Swaps in a minibinder against a bacterial thioredoxin-dependent peroxiredoxin

Target peroxiredoxin: MAPDFTLLDQNGEAVTLSKLRGKPVVLAFYPAASSPGCTKELCAFRDDLAAFESVDAVVLGISSNTVEEQKRFSEAQGYRFRLLADVGGKVRKLYGVPNTLGVLPGRVTYVIDKEGKVVKVHNSQMDFLSHVEEAKRALALMRS

Starting binder: SMTFEDYGFTRQEAKERLLILAERLPEKKGRRIRKYVAMDEEKILLMMADSFYPELREIKRRR

Folding the sequences together gives this model.
């Protein structure tokens, strides 16, 4: 079961994972808002958001950046999904997101089913587009 | 695939900024960063540049 949490999104609005039961959730941990790599990854989610919405999935980006940093990031890129401010990295630690090279915040995407169960964990620090593709694949397999 | 140009600095600039960052972090993390800079492997340097991008962007090169 995916650990529950409550965090503020880029607009200061609370997101609680357990309140999303009934919908698949794609939870994408990324190292740092506004980095070129995180921009490529999240822009790929943005550009393909309709595919996630077609199966009623909720896409959530999450990093240890502040609400203001997440707001600046989302506004600069036109993201229509929520970016969660995990200040202090407490939710990242709760999920046990592995560090890369023992020092870098990992880039890891969790696919969570309608009942809150983790059905896919995809860890790739530099294959930015694989996160969108593997999330779509996991959602498609859930429907079969 | 990313290049150092995507991050706005050269490979050598990335290494220099990472060494400065290592001085500002707790000793254990700083030692790991210095170890990886010394290995001088492009893939690893790019991973660090991406993951620490906000910090590296604000660091000026030492004289």
């Amino acid at each position: 079961m995916a650990p529950d949490f409550t965090l503020l999104d880029q607009n200061g609005e609370a997101v609680t994972l357990s309140k999303l039961r009934g919908k698949p959730v794609v939870l994408a941990f990324y190292p740092a808002a506004s980095s070129p790599g995180c921009t490529k990854e999240l822009c790929a989610f943005r550009d393909d958001l309709a595919a996630f919405e077609s199966v009623d999935a909720v896409v959530l980006g999450i990093s240890s950046n502040t609400v203001e940093e997440q707001k600046r990031f989302s506004e600069a890129q036109g993201y229509r999904f929520r970016l969660l401010a995990d200040v202090g990295g407490k939710v990242r630690k709760l999920y046990g997101v592995p560090n890369t090279l023992g020092v870098l915040p990992g880039r890891v995407t969790y696919v969570i089913d309608k009942e809150g169960k983790v059905v896919k964990v995809h860890n790739s620090q530099m294959d930015f587009l694989s996160h969108v593709e593997e999330a779509k694949r996991a959602l498609a397999l859930m429907r079969s | 695939s990313m290049t150092f140009e995507d991050y706005g600095f050269t490979r050598q600039e990335a290494k220099e900024r990472l060494l400065i960052l290592a001085e500002r972090l707790p000793e254990k993390k700083g030692r790991r960063i210095r170890k990886y800079v010394a290995m001088d492997e492009e893939k690893i340097l790019l991973m660090m540049a991406d993951s620490f991008y906000p910090e590296l962007r604000e660091i000026k090169r030492r004289r």

All structures and changes in binding described here are computed predictions, not measurements.

The variant containing Y53Q is predicted to bind more loosely than the baseline, meaning the best design so far, here the starting binder. Tyr53, in the binder's third helix, lies against target Ser35 and Pro36, while glutamine reaches only Pro36. A flat ring probably covers this patch better than a flexible amide.

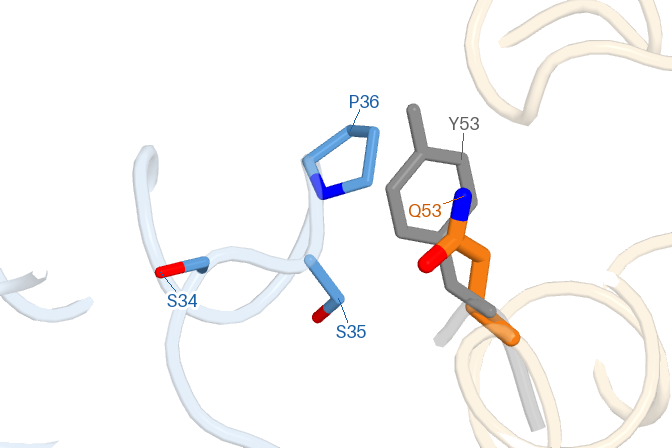
Y53Q beside target Ser34, Ser35 and Pro36, with the old side chain gray, the new one orange and target residues blue. Here and below, any dashes link polar atoms that lie close in one sampled model; the discussion ignores those that don't recur across predictions.

After K29E/R32Q/M47Y, predicted binding is greatly reduced. In the baseline, Lys29 and Arg32 of the second helix rest on target Val103, and Met47 of the third fits among target Leu101, Leu104, Gln125 and Met126. A rigid tyrosine may suit that spot less than a pliable methionine, but the variant has no reliable placement, so the cause stays open.

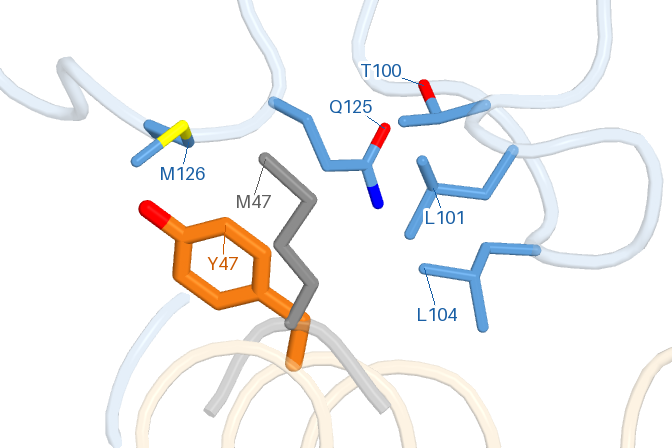
M47Y with target Leu101, Leu104, Gln125 and Met126.

The model suggests that Y7Q/Y36I/Y53L leaves affinity far lower. Binder Tyr7 and Tyr53 both contact target Pro36, and binder Tyr36 lies on target Leu101 and hydrogen-bonds to its backbone, which isoleucine's side chain cannot do. With all three rings gone, the binder cannot be placed with confidence.

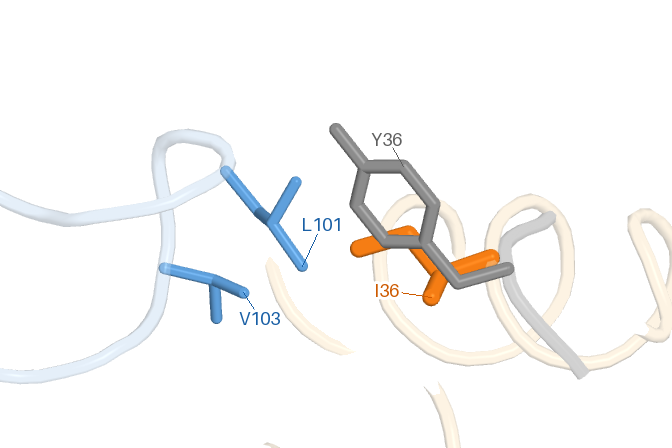
Y36I near target Leu101 and Val103, with the variant overlaid on the earlier pose.

The sequence containing S51A is predicted to bind more tightly and becomes the baseline. Alanine, in the third helix, keeps serine's contact with target Leu104 but gives up a hydrogen bond to target Gln125, and binder Asp50 loses touch with target Phe128. Alanine favors helices and suits a nonpolar neighbor, which may outweigh those losses.

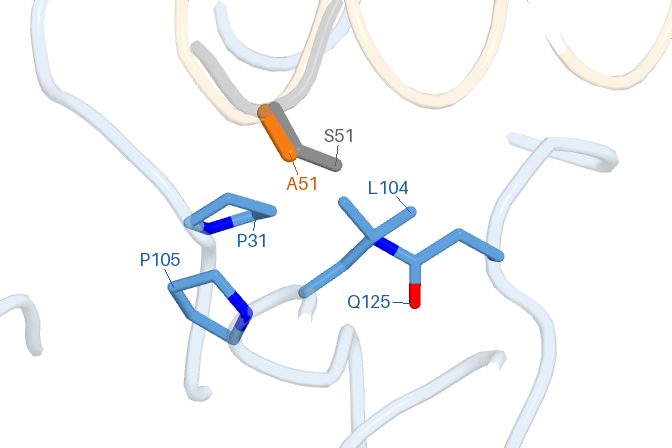
S51A with target Pro31, Leu104, Pro105 and Gln125.

Computed binding improves after E23D/R24E/P54R, and all three swaps are carried forward. Positions 23 and 24, in the first helix, have no lasting target contact before or after. In the third helix, Pro54 rests on target Ala32, whereas arginine forms a salt bridge with target Glu69 and a hydrogen bond to the backbone of target Ser64. Binder Asp6 also comes to lie on target Pro36. The new charge pair is a plausible contributor, though this variant does not isolate it.

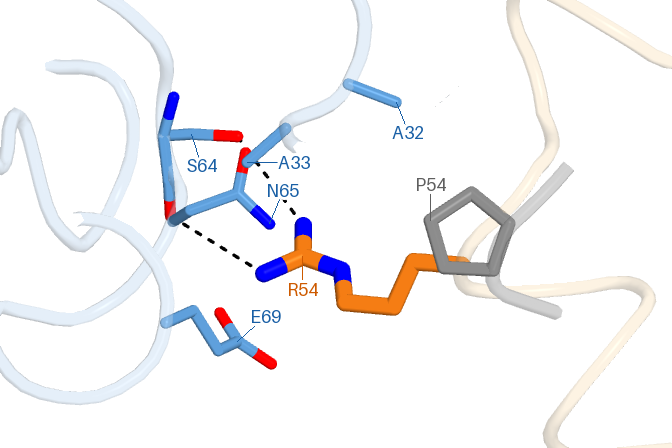
P54R with target Ala32, Ser64, Asn65 and Glu69.

In the model, Y7D/R32K/D50E leaves affinity far below the baseline. Binder Asp50 hydrogen-bonds to target Ser35 and the Gly37 backbone and pairs with target Arg107. Glutamate keeps the charge but adds length, while the other swaps alter side chains lying on target Pro36 and Val103. No dependable complex emerges to separate these effects.

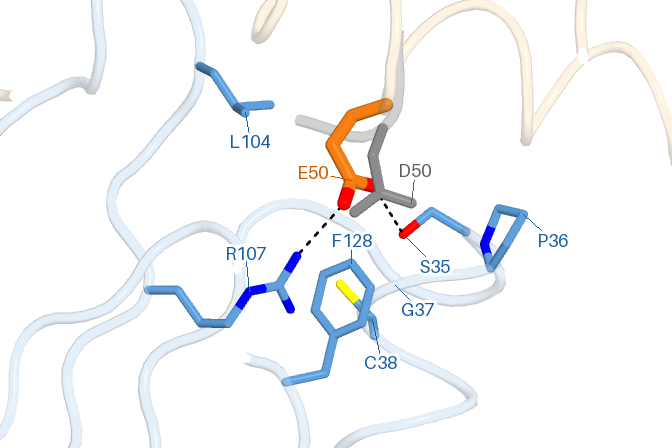
D50E with target Ser35, Gly37, Cys38 and Arg107.

The variant with F9M/A14V/R17N is expected to bind more tightly and takes over as the baseline. Position 9, in the opening loop, and positions 14 and 17, in the first helix, make no persistent target contact in either form. Contacts do not explain the gain, which might come from the binder's own fold.

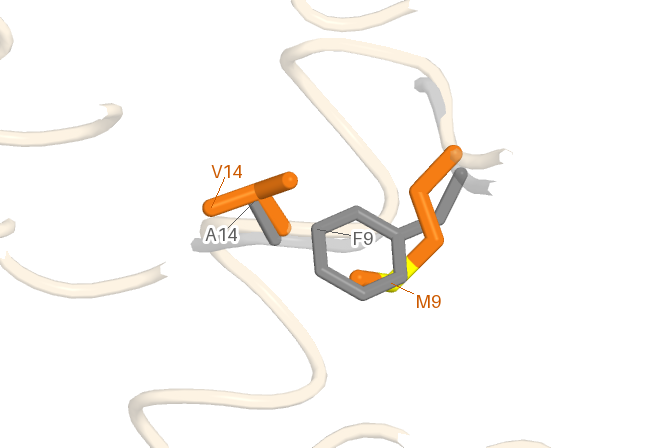
F9M and A14V, with no target residue near enough to draw.

Following M2G/I44M/M48R, predicted binding drops sharply, and the binder's position becomes uncertain. Met2, in the opening loop, spans target Pro36, Met126 and Phe128. In the third helix, Ile44 grazes target Leu101 and Met48 lies on target Leu104. Removing one nonpolar side chain and putting a charge in place of another could each be costly.

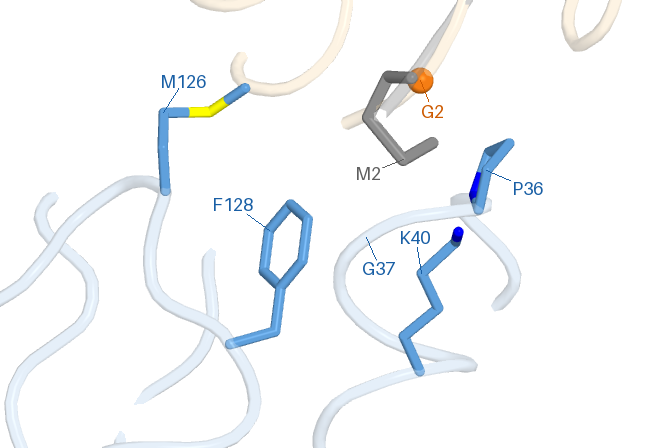
M2G near target Pro36, Met126 and Phe128, with the variant overlaid on the earlier pose.

The model puts affinity with R32N lower than before. Binder Arg32 lies along target Gly102 and Val103, while asparagine retains only Val103. Arginine makes no salt bridge here, so its value probably lies in how its long side chain covers the loop.

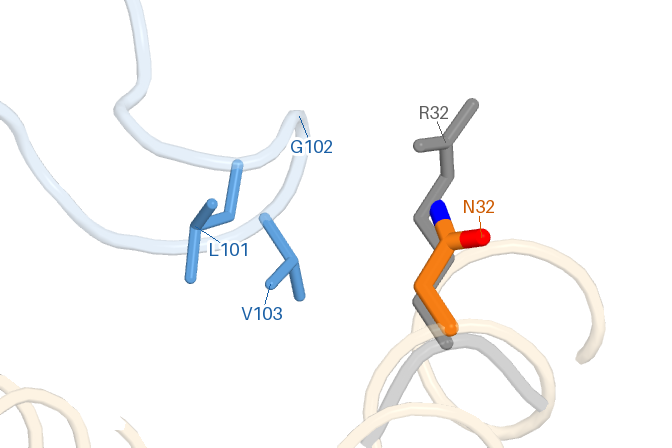
R32N with target Leu101, Gly102 and Val103.

The sequence containing D6I is predicted to bind far more loosely. Asp6, in the binder's opening loop, sits against target Pro36, which isoleucine only brushes. Binder Met2 also loses target Phe128, although binder Ile44 settles onto target Leu101. The branched side chain may disturb the loop that positions Met2.

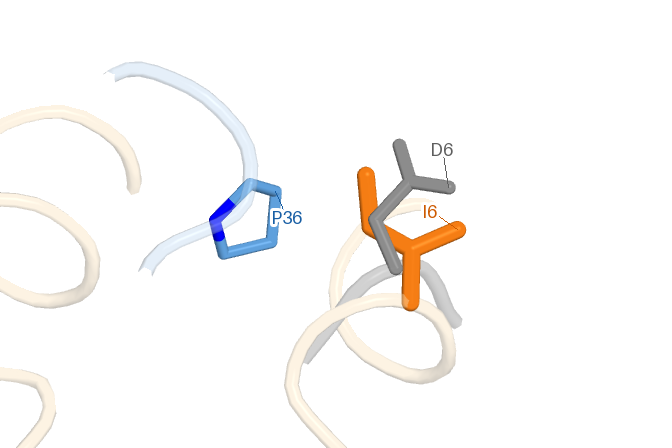
D6I beside target Pro36.

Modelled binding after D50T is much reduced, with no trustworthy placement of the binder. Threonine is shorter and uncharged, so it cannot replace aspartate's salt bridge to target Arg107 and may also miss the hydrogen bonds to target Ser35 and Gly37. As a lone swap, it points to Asp50 as an anchor.

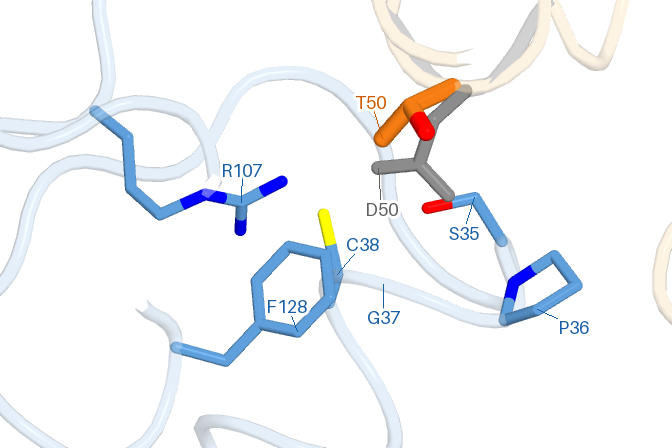
D50T with target Ser35, Gly37 and Arg107.

The model suggests that R32L/M48F/R54E lowers affinity. Leu32 keeps target Gly102 and Val103, and Phe48 adds target Val103 to its contact with Leu104. Glu54, however, cannot pair with the like-charged target Glu69 and only skims target Ala33 and Ser34. Binder Tyr36 also loses its hydrogen bond and binder Ile33 leaves target Val103, so several losses may add up.

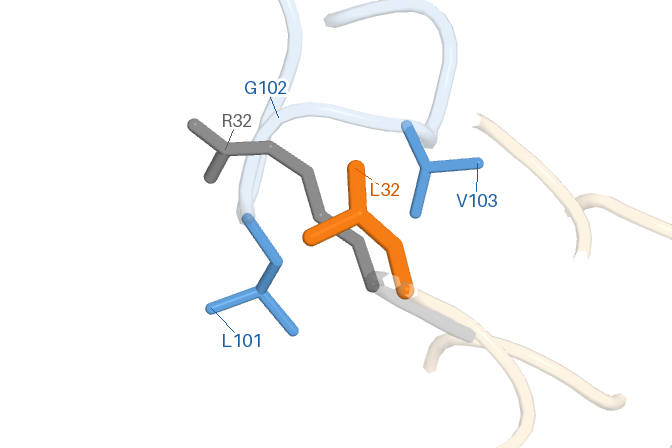
R32L with target Leu101, Gly102 and Val103.

The variant containing M2N/Y7A/K29Y is computed to bind much more loosely. Asn2 and Ala7 no longer hold target Pro36, and position 2 also gives up target Met126 and Phe128. Tyr29 still meets target Val103, but the binder shifts, with its Arg32 and Ile33 leaving Val103 and its Met47 leaving target Leu101. The opening loop may help seat the whole binder.

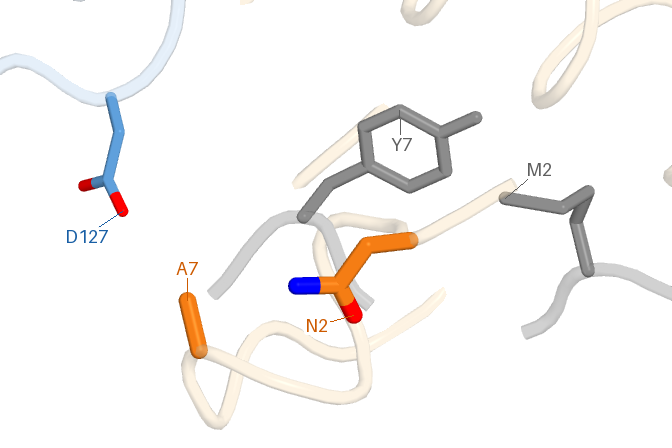
M2N and Y7A with target Asp127, with the old binder overlaid on the new pose.

With R32K/D50E/A51R, predicted binding falls steeply. Glu50 keeps aspartate's polar partners and adds a hydrogen bond to the backbone of target Cys38. Arg51 trades alanine's contact with target Pro31 for Pro105, and Lys32 loses target Gly102. Binder Lys29 and Ile33 come off target Val103, and binder Arg54 nears the like-charged target Arg72. The longer side chains at 50 and 51 may push the binder out of register, despite the extra hydrogen bond.

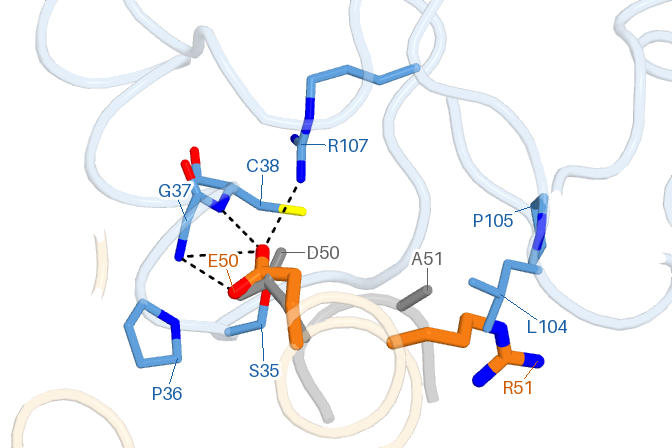
D50E and A51R with target Ser35, Cys38, Leu104, Pro105 and Arg107.

According to the model, Y7Q leaves affinity about where it was, and the baseline keeps Tyr7. Glutamine lies on target Pro36 as tyrosine does, so the ring seems dispensable. This hints that the loss with Y7Q/Y36I/Y53L owed more to the other two swaps, although the baseline has since changed.

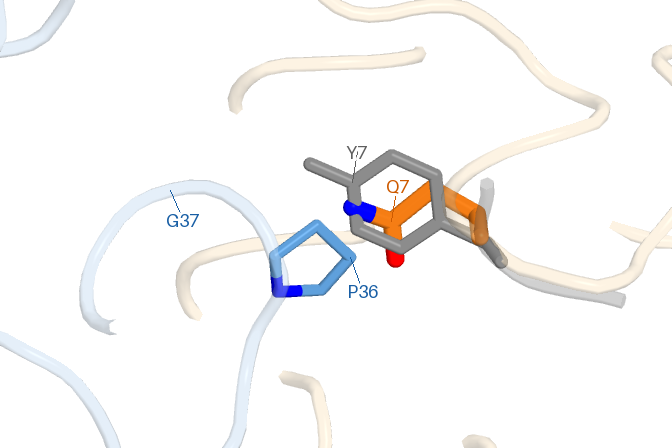
Y7Q beside target Pro36 and Gly37.

The sequence containing S1D/Y7M/R32Y is expected to bind more loosely. Asp1 grazes target Lys40 as serine does, Met7 stays on target Pro36, and Tyr32 stays on target Gly102 and Val103. The unchanged contacts offer no explanation for the decline.

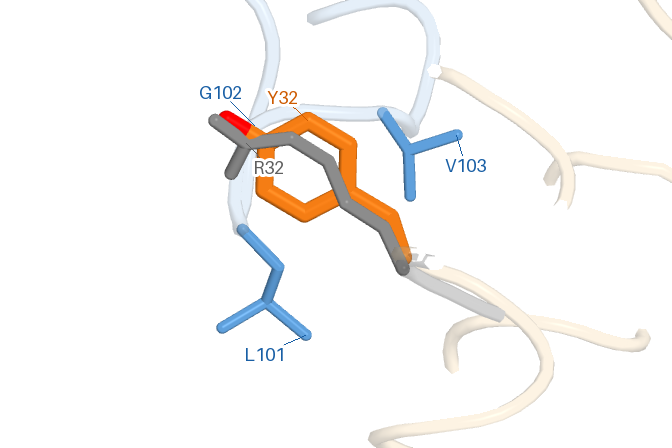
R32Y with target Leu101, Gly102 and Val103.

After F52V, computed binding is greatly reduced, and the model finds no convincing complex. Phe52, in the third helix, covers target Val103, Leu104 and Pro105. Valine is also nonpolar, but it is probably too small to span this stretch and is less at home in a helix.

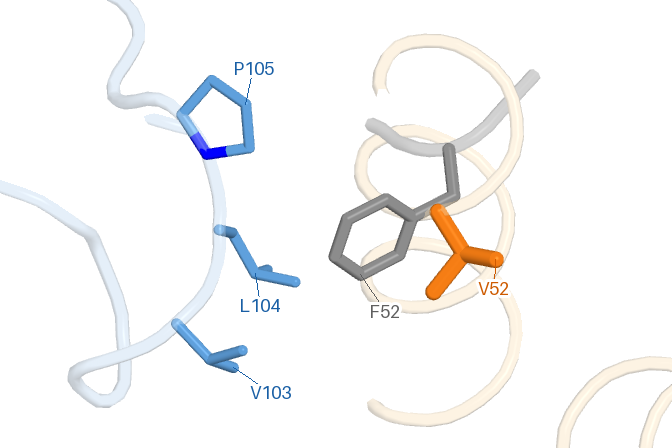
F52V near target Val103, Leu104 and Pro105, with the variant overlaid on the earlier pose.

The model suggests that R32L/A51S/R54P leaves affinity lower than before. Leu32 keeps arginine's contacts, and the other two swaps restore starting residues. Ser51 regains the hydrogen bond to target Gln125 but loses target Pro31, while Pro54 returns to target Ala32 at the cost of the Glu69 salt bridge. Binder Asp50 also loses its bond to target Ser35. The result is consistent with the earlier gains from variants carrying Ala51 and Arg54.

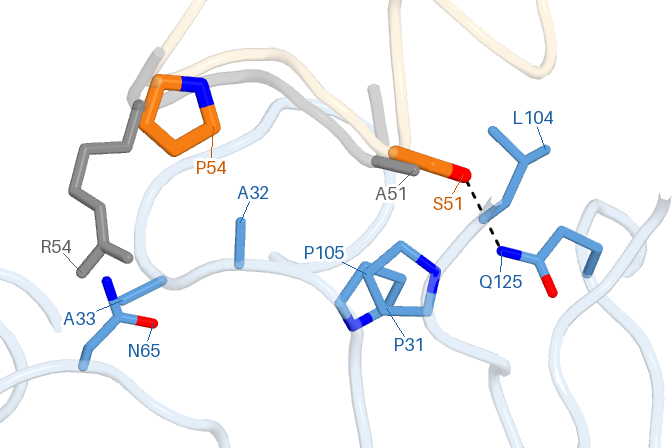
A51S and R54P with target Pro31, Ala32, Leu104 and Gln125.

The variant containing R54L is predicted to bind more loosely. Leucine only skims target Ala33, Asn65 and Glu69, and a new hydrogen bond from binder Arg32 to the backbone of target Gly102 does not compensate. This lone swap supports the inference that the salt bridge to Glu69 helps.

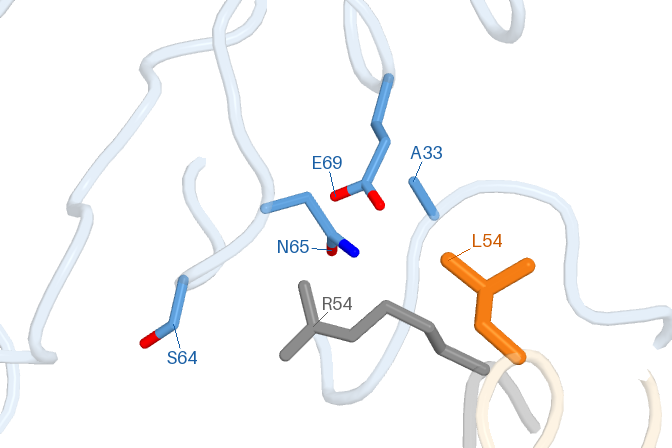
R54L with target Ala33, Asn65 and Glu69.

The best design overall carries F9M/A14V/R17N/E23D/R24E/S51A/P54R. It is predicted to bind far better than the start, with a confidently modelled interface.

Final binder: SMTFEDYGMTRQEVKENLLILADELPEKKGRRIRKYVAMDEEKILLMMADAFYRELREIKRRR

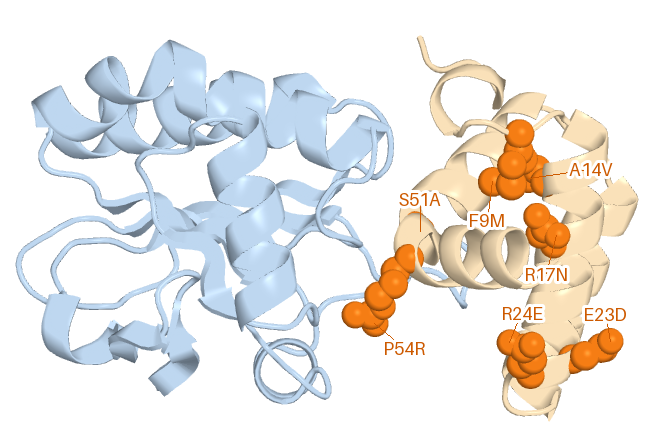
The final complex, with the target pale blue, the binder pale orange and side chains that differ from the start as orange spheres.

Against this target, the predictions favor a third helix that combines polar anchors with nonpolar cover. They favor aspartate at binder position 50 for target Ser35, Gly37 and Arg107, and arginine at 54 for target Glu69. Between these, they favor a small alanine at 51 by target Pro31 and Leu104, phenylalanine at 52 across target Val103 to Pro105, and tyrosine at 53 over target Ser34 to Pro36.

Around that core, the favored design lays a long Arg32 on target Gly102 and Val103, and keeps Asp6 by target Pro36, while position 7 accepts glutamine as well as tyrosine. Binder Met2 covers target Pro36, Met126 and Phe128, and binder Lys29, Ile33, Tyr36, Met47 and Met48 line the target loop from Leu101 to Leu104, though none of these six is tested alone. The predictions argue against shortening the side chains at 32, 52 or 53, putting isoleucine at 6, or removing the charge at 50 or 54. They also suggest caution with longer side chains at 50 and 51, even when these add a hydrogen bond.